# Side-chain replacements in a nanobody directed at a Dinoroseobacter protein

The starting design was a 113-residue nanobody modelled against a putative divalent-cation tolerance protein from Dinoroseobacter. All structures and binding outcomes described here were computed, not measured.

Target sequence: MTEALAPETPLHLSVTCPDVETAKLLGRRALSARLVACANVLPGVSSLYWWQGTLCEDAEVLLSFKTLERHRTALAALIAQGHPYELPAITWIPVAMSDDLVAWITAETEG

Starting nanobody: DVQLQASGGGSVQAGGSLRLSCVASQNISIIKSLGWYRQVPGSQRERVALILFDETFYAGSVEGRFTISRDNAKNSIYLQMNNLKPEDSAVYYCRAARRKNYWGQGTQVTVSS

Residues are numbered sequentially along each chain, without an antibody numbering scheme. The binder's CDR1 rested on target Pro84, while CDR2 lay against the helical target residues Glu21, Thr22, Leu25 and Gly82. CDR3 reached from target Pro18 to Tyr49, Trp51 and Asp58 on the strands. Binder Arg47, Arg95 and the neighbours Arg98 and Arg99 formed salt bridges with target Glu21, Asp19 and Glu86, respectively. Each candidate was compared with the parent sequence, the best design at that point.

## 1. Phe53Tyr, Phe57Lys and Arg98Ile

These replacements severely compromised predicted affinity and were discarded. In the parent sequence, the CDR2 phenylalanines had touched target Gly82, His83 and Glu21, and Arg98 had paired with target Glu86. The candidate had no reliable pose, so the loss could not be traced to particular contacts.

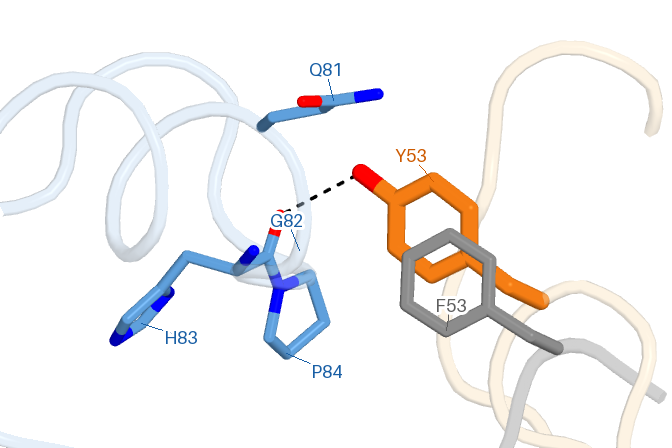
Phe53Tyr beside target Gly82, His83 and Pro84, with the old side chain gray, the new one orange and target residues blue. Only one of the repeated predictions is pictured each time, with dashes for its possible hydrogen bonds; some don't hold up in repeat predictions, and the text doesn't count them.

## 2. Lys32Phe

When Lys32Phe was introduced, the predicted complex was much weaker, and the lysine was retained. This CDR1 residue had lain against target Pro84. Aromatic rings often stack well on proline, but no dependable pose emerged here, perhaps because a rigid ring fitted less easily than a flexible chain.

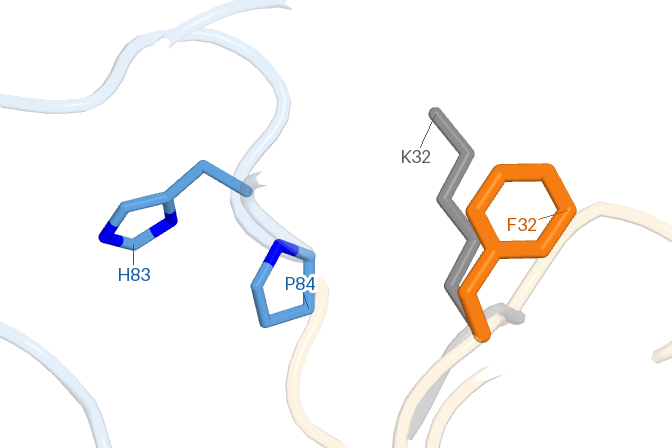
Lys32Phe near target His83 and Pro84.

## 3. Arg99Trp

With Arg99Trp in place, predicted binding rose, and the candidate became the parent sequence. The CDR3 tryptophan gave up the salt bridge to target Glu86, but still lay against that residue and Trp51 and also reached Leu87. Its broad ring probably covered enough nonpolar surface to outweigh the lost charge pair.

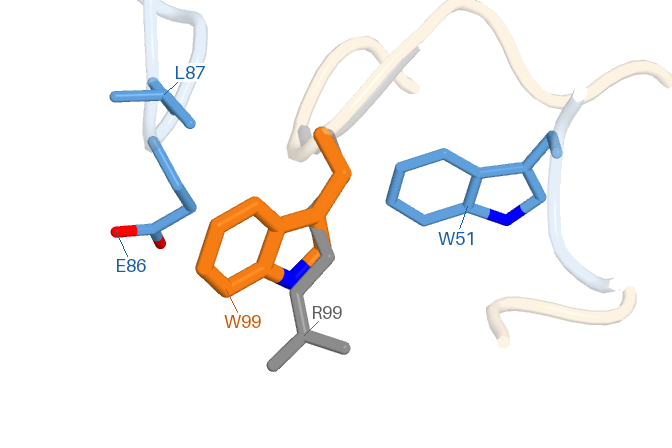
Arg99Trp among target Trp51, Glu86 and Leu87.

## 4. Lys32Pro

The complex bearing Lys32Pro was likely far looser than with the parent sequence, which was kept. Proline still touched target Pro84, and binder Arg47 and Phe53 even gained contacts, so the interface did not explain the decline. Proline may have constrained the CDR1 backbone unfavourably.

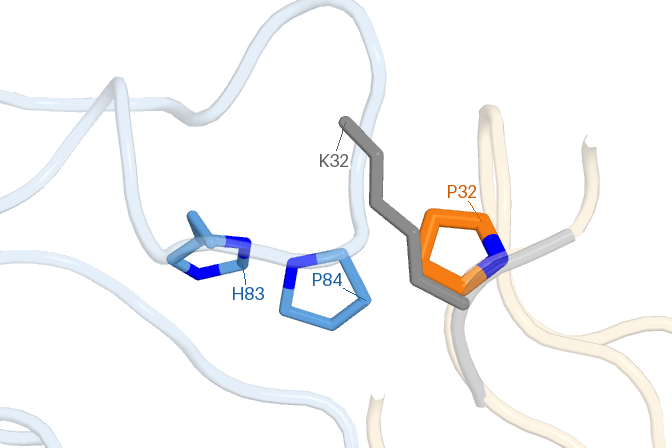
Lys32Pro beside target His83 and Pro84.

## 5. Leu50Arg, Phe53Thr and Lys100Val

This form was predicted to perform far worse than the parent sequence and was dropped. Binder Leu50 had contacted target Glu21, Phe53 had covered Gly82, and Lys100 had stretched along Tyr49 and Trp51. Short, branched residues might have covered less at positions 53 and 100, but no trustworthy pose was available to show this.

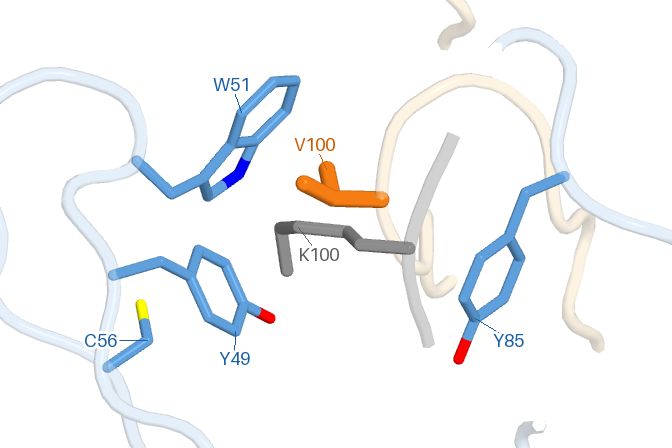
Lys100Val near target Tyr49, Trp51 and Cys56.

## 6. Ser33Pro, Leu52Trp and Trp99Tyr

The combination sharply reduced predicted affinity and was not carried forward. Binder Ser33 and Leu52 had both touched target Pro84, with Leu52 also meeting the helix at Glu21, Thr22 and Leu25. Crowding there was plausible, as was poorer coverage of target Leu87 by Tyr99, but the candidate could not be placed with confidence.

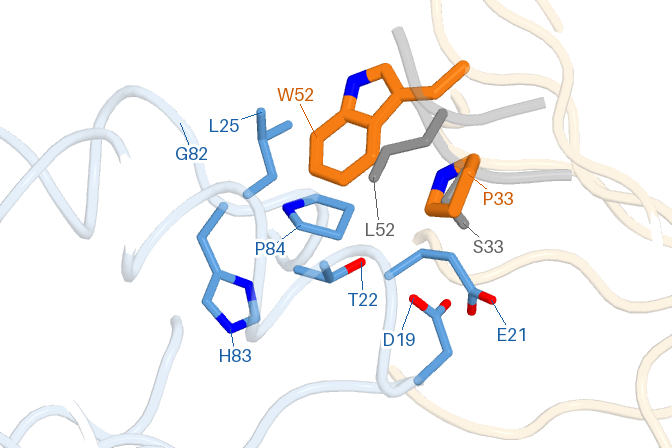
Leu52Trp and Ser33Pro, laid onto the earlier design's pose, near target Thr22, Leu25 and Pro84.

## 7. Leu52Phe

Introducing Leu52Phe weakened the modelled complex, so the parent sequence stood. The ring kept target Thr22, Leu25 and Pro84 but lost Glu21, while binder Phe57 shifted from Glu21 to Leu25. This rearrangement suggested that the helix accommodated an aliphatic side chain more comfortably than a flat ring.

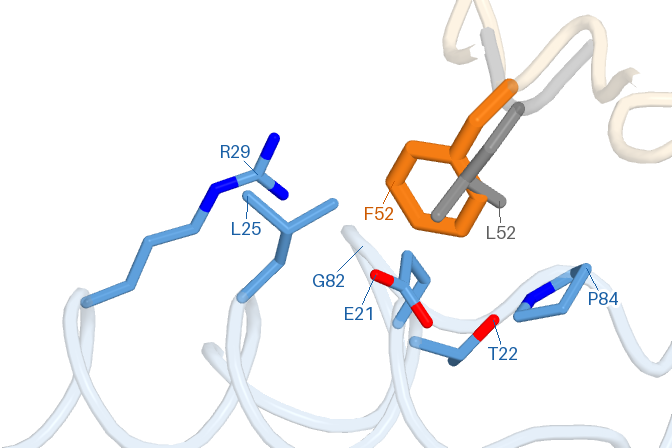
Leu52Phe against target Glu21, Thr22, Leu25 and Pro84.

## 8. Ser33Asn, Leu52Met and Arg98Ile

With these replacements in place, predicted binding fell steeply, and none was kept. They altered the binder's contacts with target Pro84 and the helix, and removed the charge facing target Glu86. No credible pose resulted. Arg98Ile had now appeared in two much poorer candidates, though never alone.

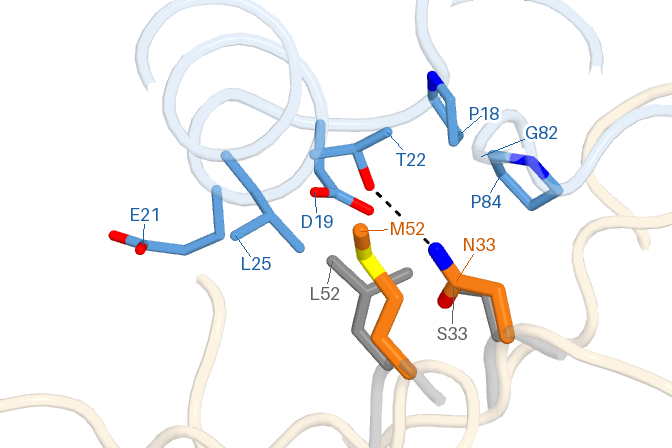
Leu52Met and Ser33Asn near target Glu21, Thr22, Leu25 and Pro84.

## 9. Arg95Tyr

The complex bearing Arg95Tyr was likely looser than with the parent sequence, and the arginine stayed. Tyrosine only grazed target Pro18 and Asp19, leaving the latter without its salt bridge. Binder Trp103 also lost its hydrogen bond to target Asp58, and new contacts elsewhere evidently did not compensate. The site appeared to need a positive charge.

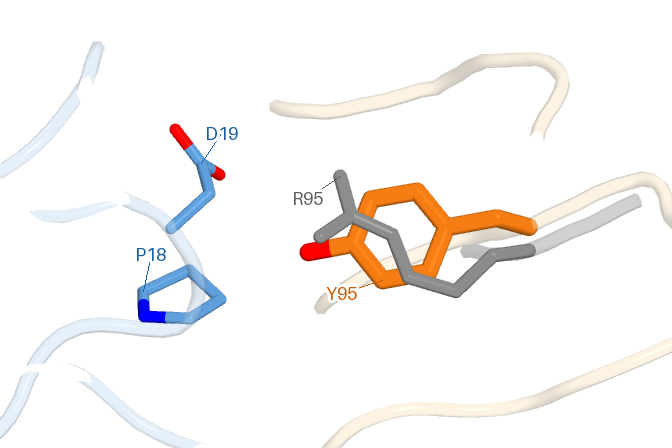
Arg95Tyr beside target Pro18 and Asp19.

## 10. Arg98His

The Arg98His form was predicted to perform on a par with the parent sequence and was not adopted. Histidine preserved the packing and backbone-to-backbone hydrogen bond with target Glu86, but not the salt bridge. Binder Lys32 paired with Glu86 instead, which may have offset the loss.

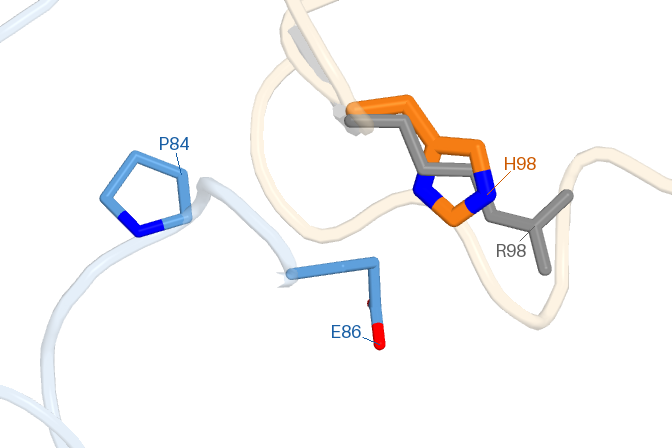
Arg98His near target Pro84 and Glu86.

## 11. Leu52Ile, Ala97Val and Lys100Arg

Together these replacements boosted predicted affinity, giving a new parent sequence. Binder Ile52 stayed on the target helix but left Pro84, which the larger Val97 now touched alongside Pro18 and Tyr85. Arg100 kept to target Tyr49 and Trp51 and added a hydrogen bond to Tyr49. Better filling and polar bonding may have outweighed the hydrogen bonds lost between binder Asn101 and Trp103 and target Asp58, although no single replacement could be credited.

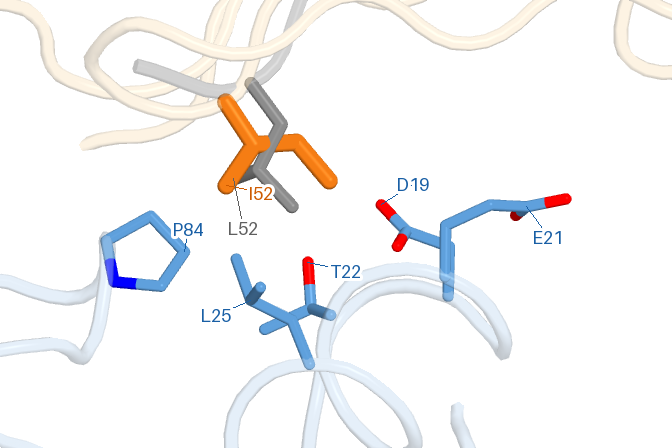
Leu52Ile against target Glu21, Thr22, Leu25 and Pro84.

## 12. Ser33Glu, Trp99Lys and Arg100Tyr

When these were introduced, the predicted complex was weaker, and the parent sequence was kept. Binder Glu33 hydrogen-bonded to target Thr22 but brought negative charge close to Asp19. Lys99 did not reach target Leu87, and Tyr100 lay on Tyr49 and Trp51 without the hydrogen bond. Any of these changes could have contributed.

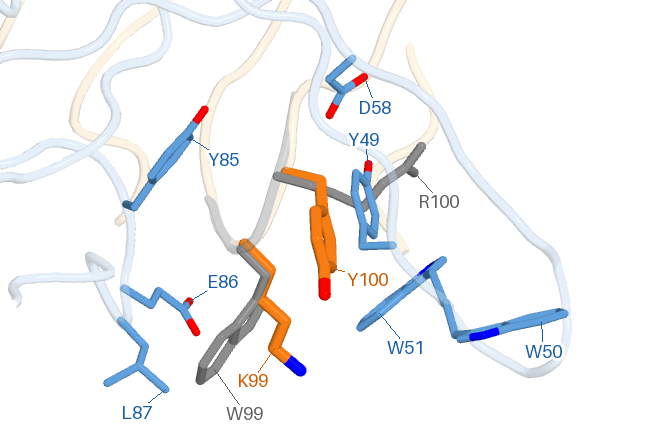
Arg100Tyr and Trp99Lys near target Tyr49, Trp51, Glu86 and Leu87.

## 13. Ser33Thr, Ile52Leu and Tyr102Phe

With this set in place, predicted binding dropped markedly, and it was abandoned. The replacements were conservative: leucine had served at position 52 before, and binder Tyr102 had only brushed target Trp51. Branching at position 33 might have crowded target Pro84, but without a reliable pose the result remained unexplained.

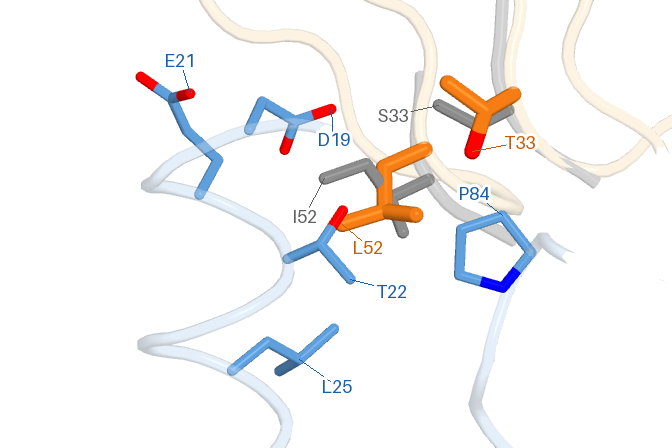
Ile52Leu and Ser33Thr near target Thr22, Leu25 and Pro84.

## 14. Ile52His, Phe53Leu and Asn101Tyr

The complex bearing these replacements was likely looser than with the parent sequence, which remained. Binder His52 lost target Glu21 but hydrogen-bonded to the Gly82 backbone, while Leu53 largely withdrew from Gly82 and His83. Tyr101 lay against target Pro18, Asp58 and Ala59, bonding to the Ala59 backbone. Poorer CDR2 packing may have outweighed the new bonds.

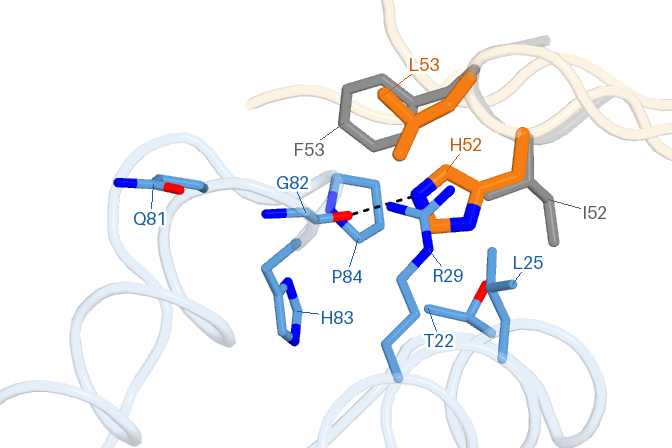
Ile52His and Phe53Leu near target Thr22, Leu25, Gly82 and His83.

## 15. Asn101Gln

The Asn101Gln form was predicted to perform better than the parent sequence and replaced it. The CDR3 asparagine had made only glancing contacts. Glutamine, longer by one methylene, settled against target Pro18 and hydrogen-bonded to the Ala59 backbone, while binder Arg100 gained contact with target Cys56. The extra reach probably accounted for the gain.

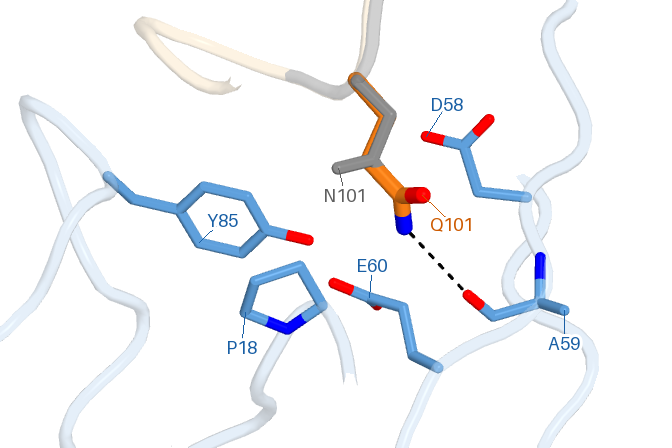
Asn101Gln near target Pro18, Asp58 and Ala59.

## 16. Arg95Asn, Arg100Asn and Tyr102Leu

These replacements greatly compromised predicted affinity and were set aside. Binder Asn95 lost the salt bridge to target Asp19 and the hydrogen bond to the Pro18 backbone. Asn100 held target Tyr49 but lost Trp51, Cys56 and a salt bridge to Asp58, and Leu102 made no lasting contact. Removing long, positive side chains from an acidic surface was the likeliest cause.

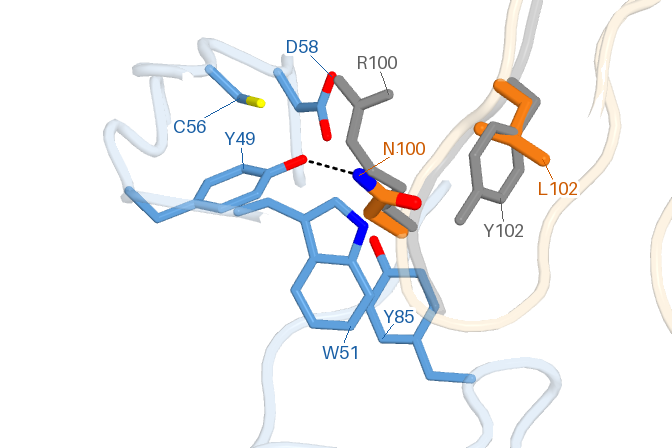
Arg100Asn and Tyr102Leu near target Tyr49, Trp51, Cys56 and Asp58.

## What the predictions favoured

Candidate 15 was the best design overall, combining Leu52Ile, Ala97Val, Arg99Trp, Lys100Arg and Asn101Gln. Its interface was confidently modelled, and it was predicted to bind far better than the starting design.

Final nanobody: DVQLQASGGGSVQAGGSLRLSCVASQNISIIKSLGWYRQVPGSQRERVALIIFDETFYAGSVEGRFTISRDNAKNSIYLQMNNLKPEDSAVYYCRAVRWRQYWGQGTQVTVSS

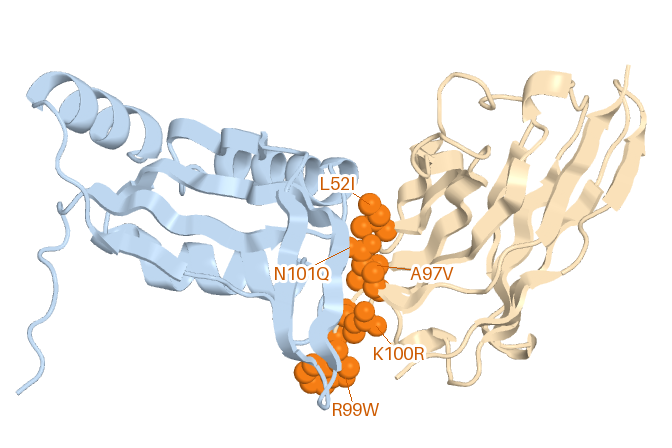
The final complex, with the target pale blue, the binder pale orange and side chains that differ from the start as orange spheres.

The predictions favoured a binder whose CDR3 combined positive charge with close packing. Arg95 answered target Asp19, while Arg100 lay along Tyr49 and Trp51 and paired with Asp58. Position 99 favoured a large aromatic over target Trp51 and Leu87, and position 101 an amide long enough to reach the Ala59 backbone. Position 98 tolerated histidine, which kept the backbone bond to target Glu86.

Elsewhere, the best design placed Val97 between target Pro18, Pro84 and Tyr85, aliphatic Ile52 against the helix, and Phe53 over Gly82 and His83, although these were never tested singly. The clearest things to avoid were phenylalanine or proline in place of Lys32, phenylalanine at position 52, and loss of Arg95. Less certainly, since they came only in combination, the predictions also disfavoured replacing Ser33, particularly with an acid near target Asp19, and shortening the side chain at position 100.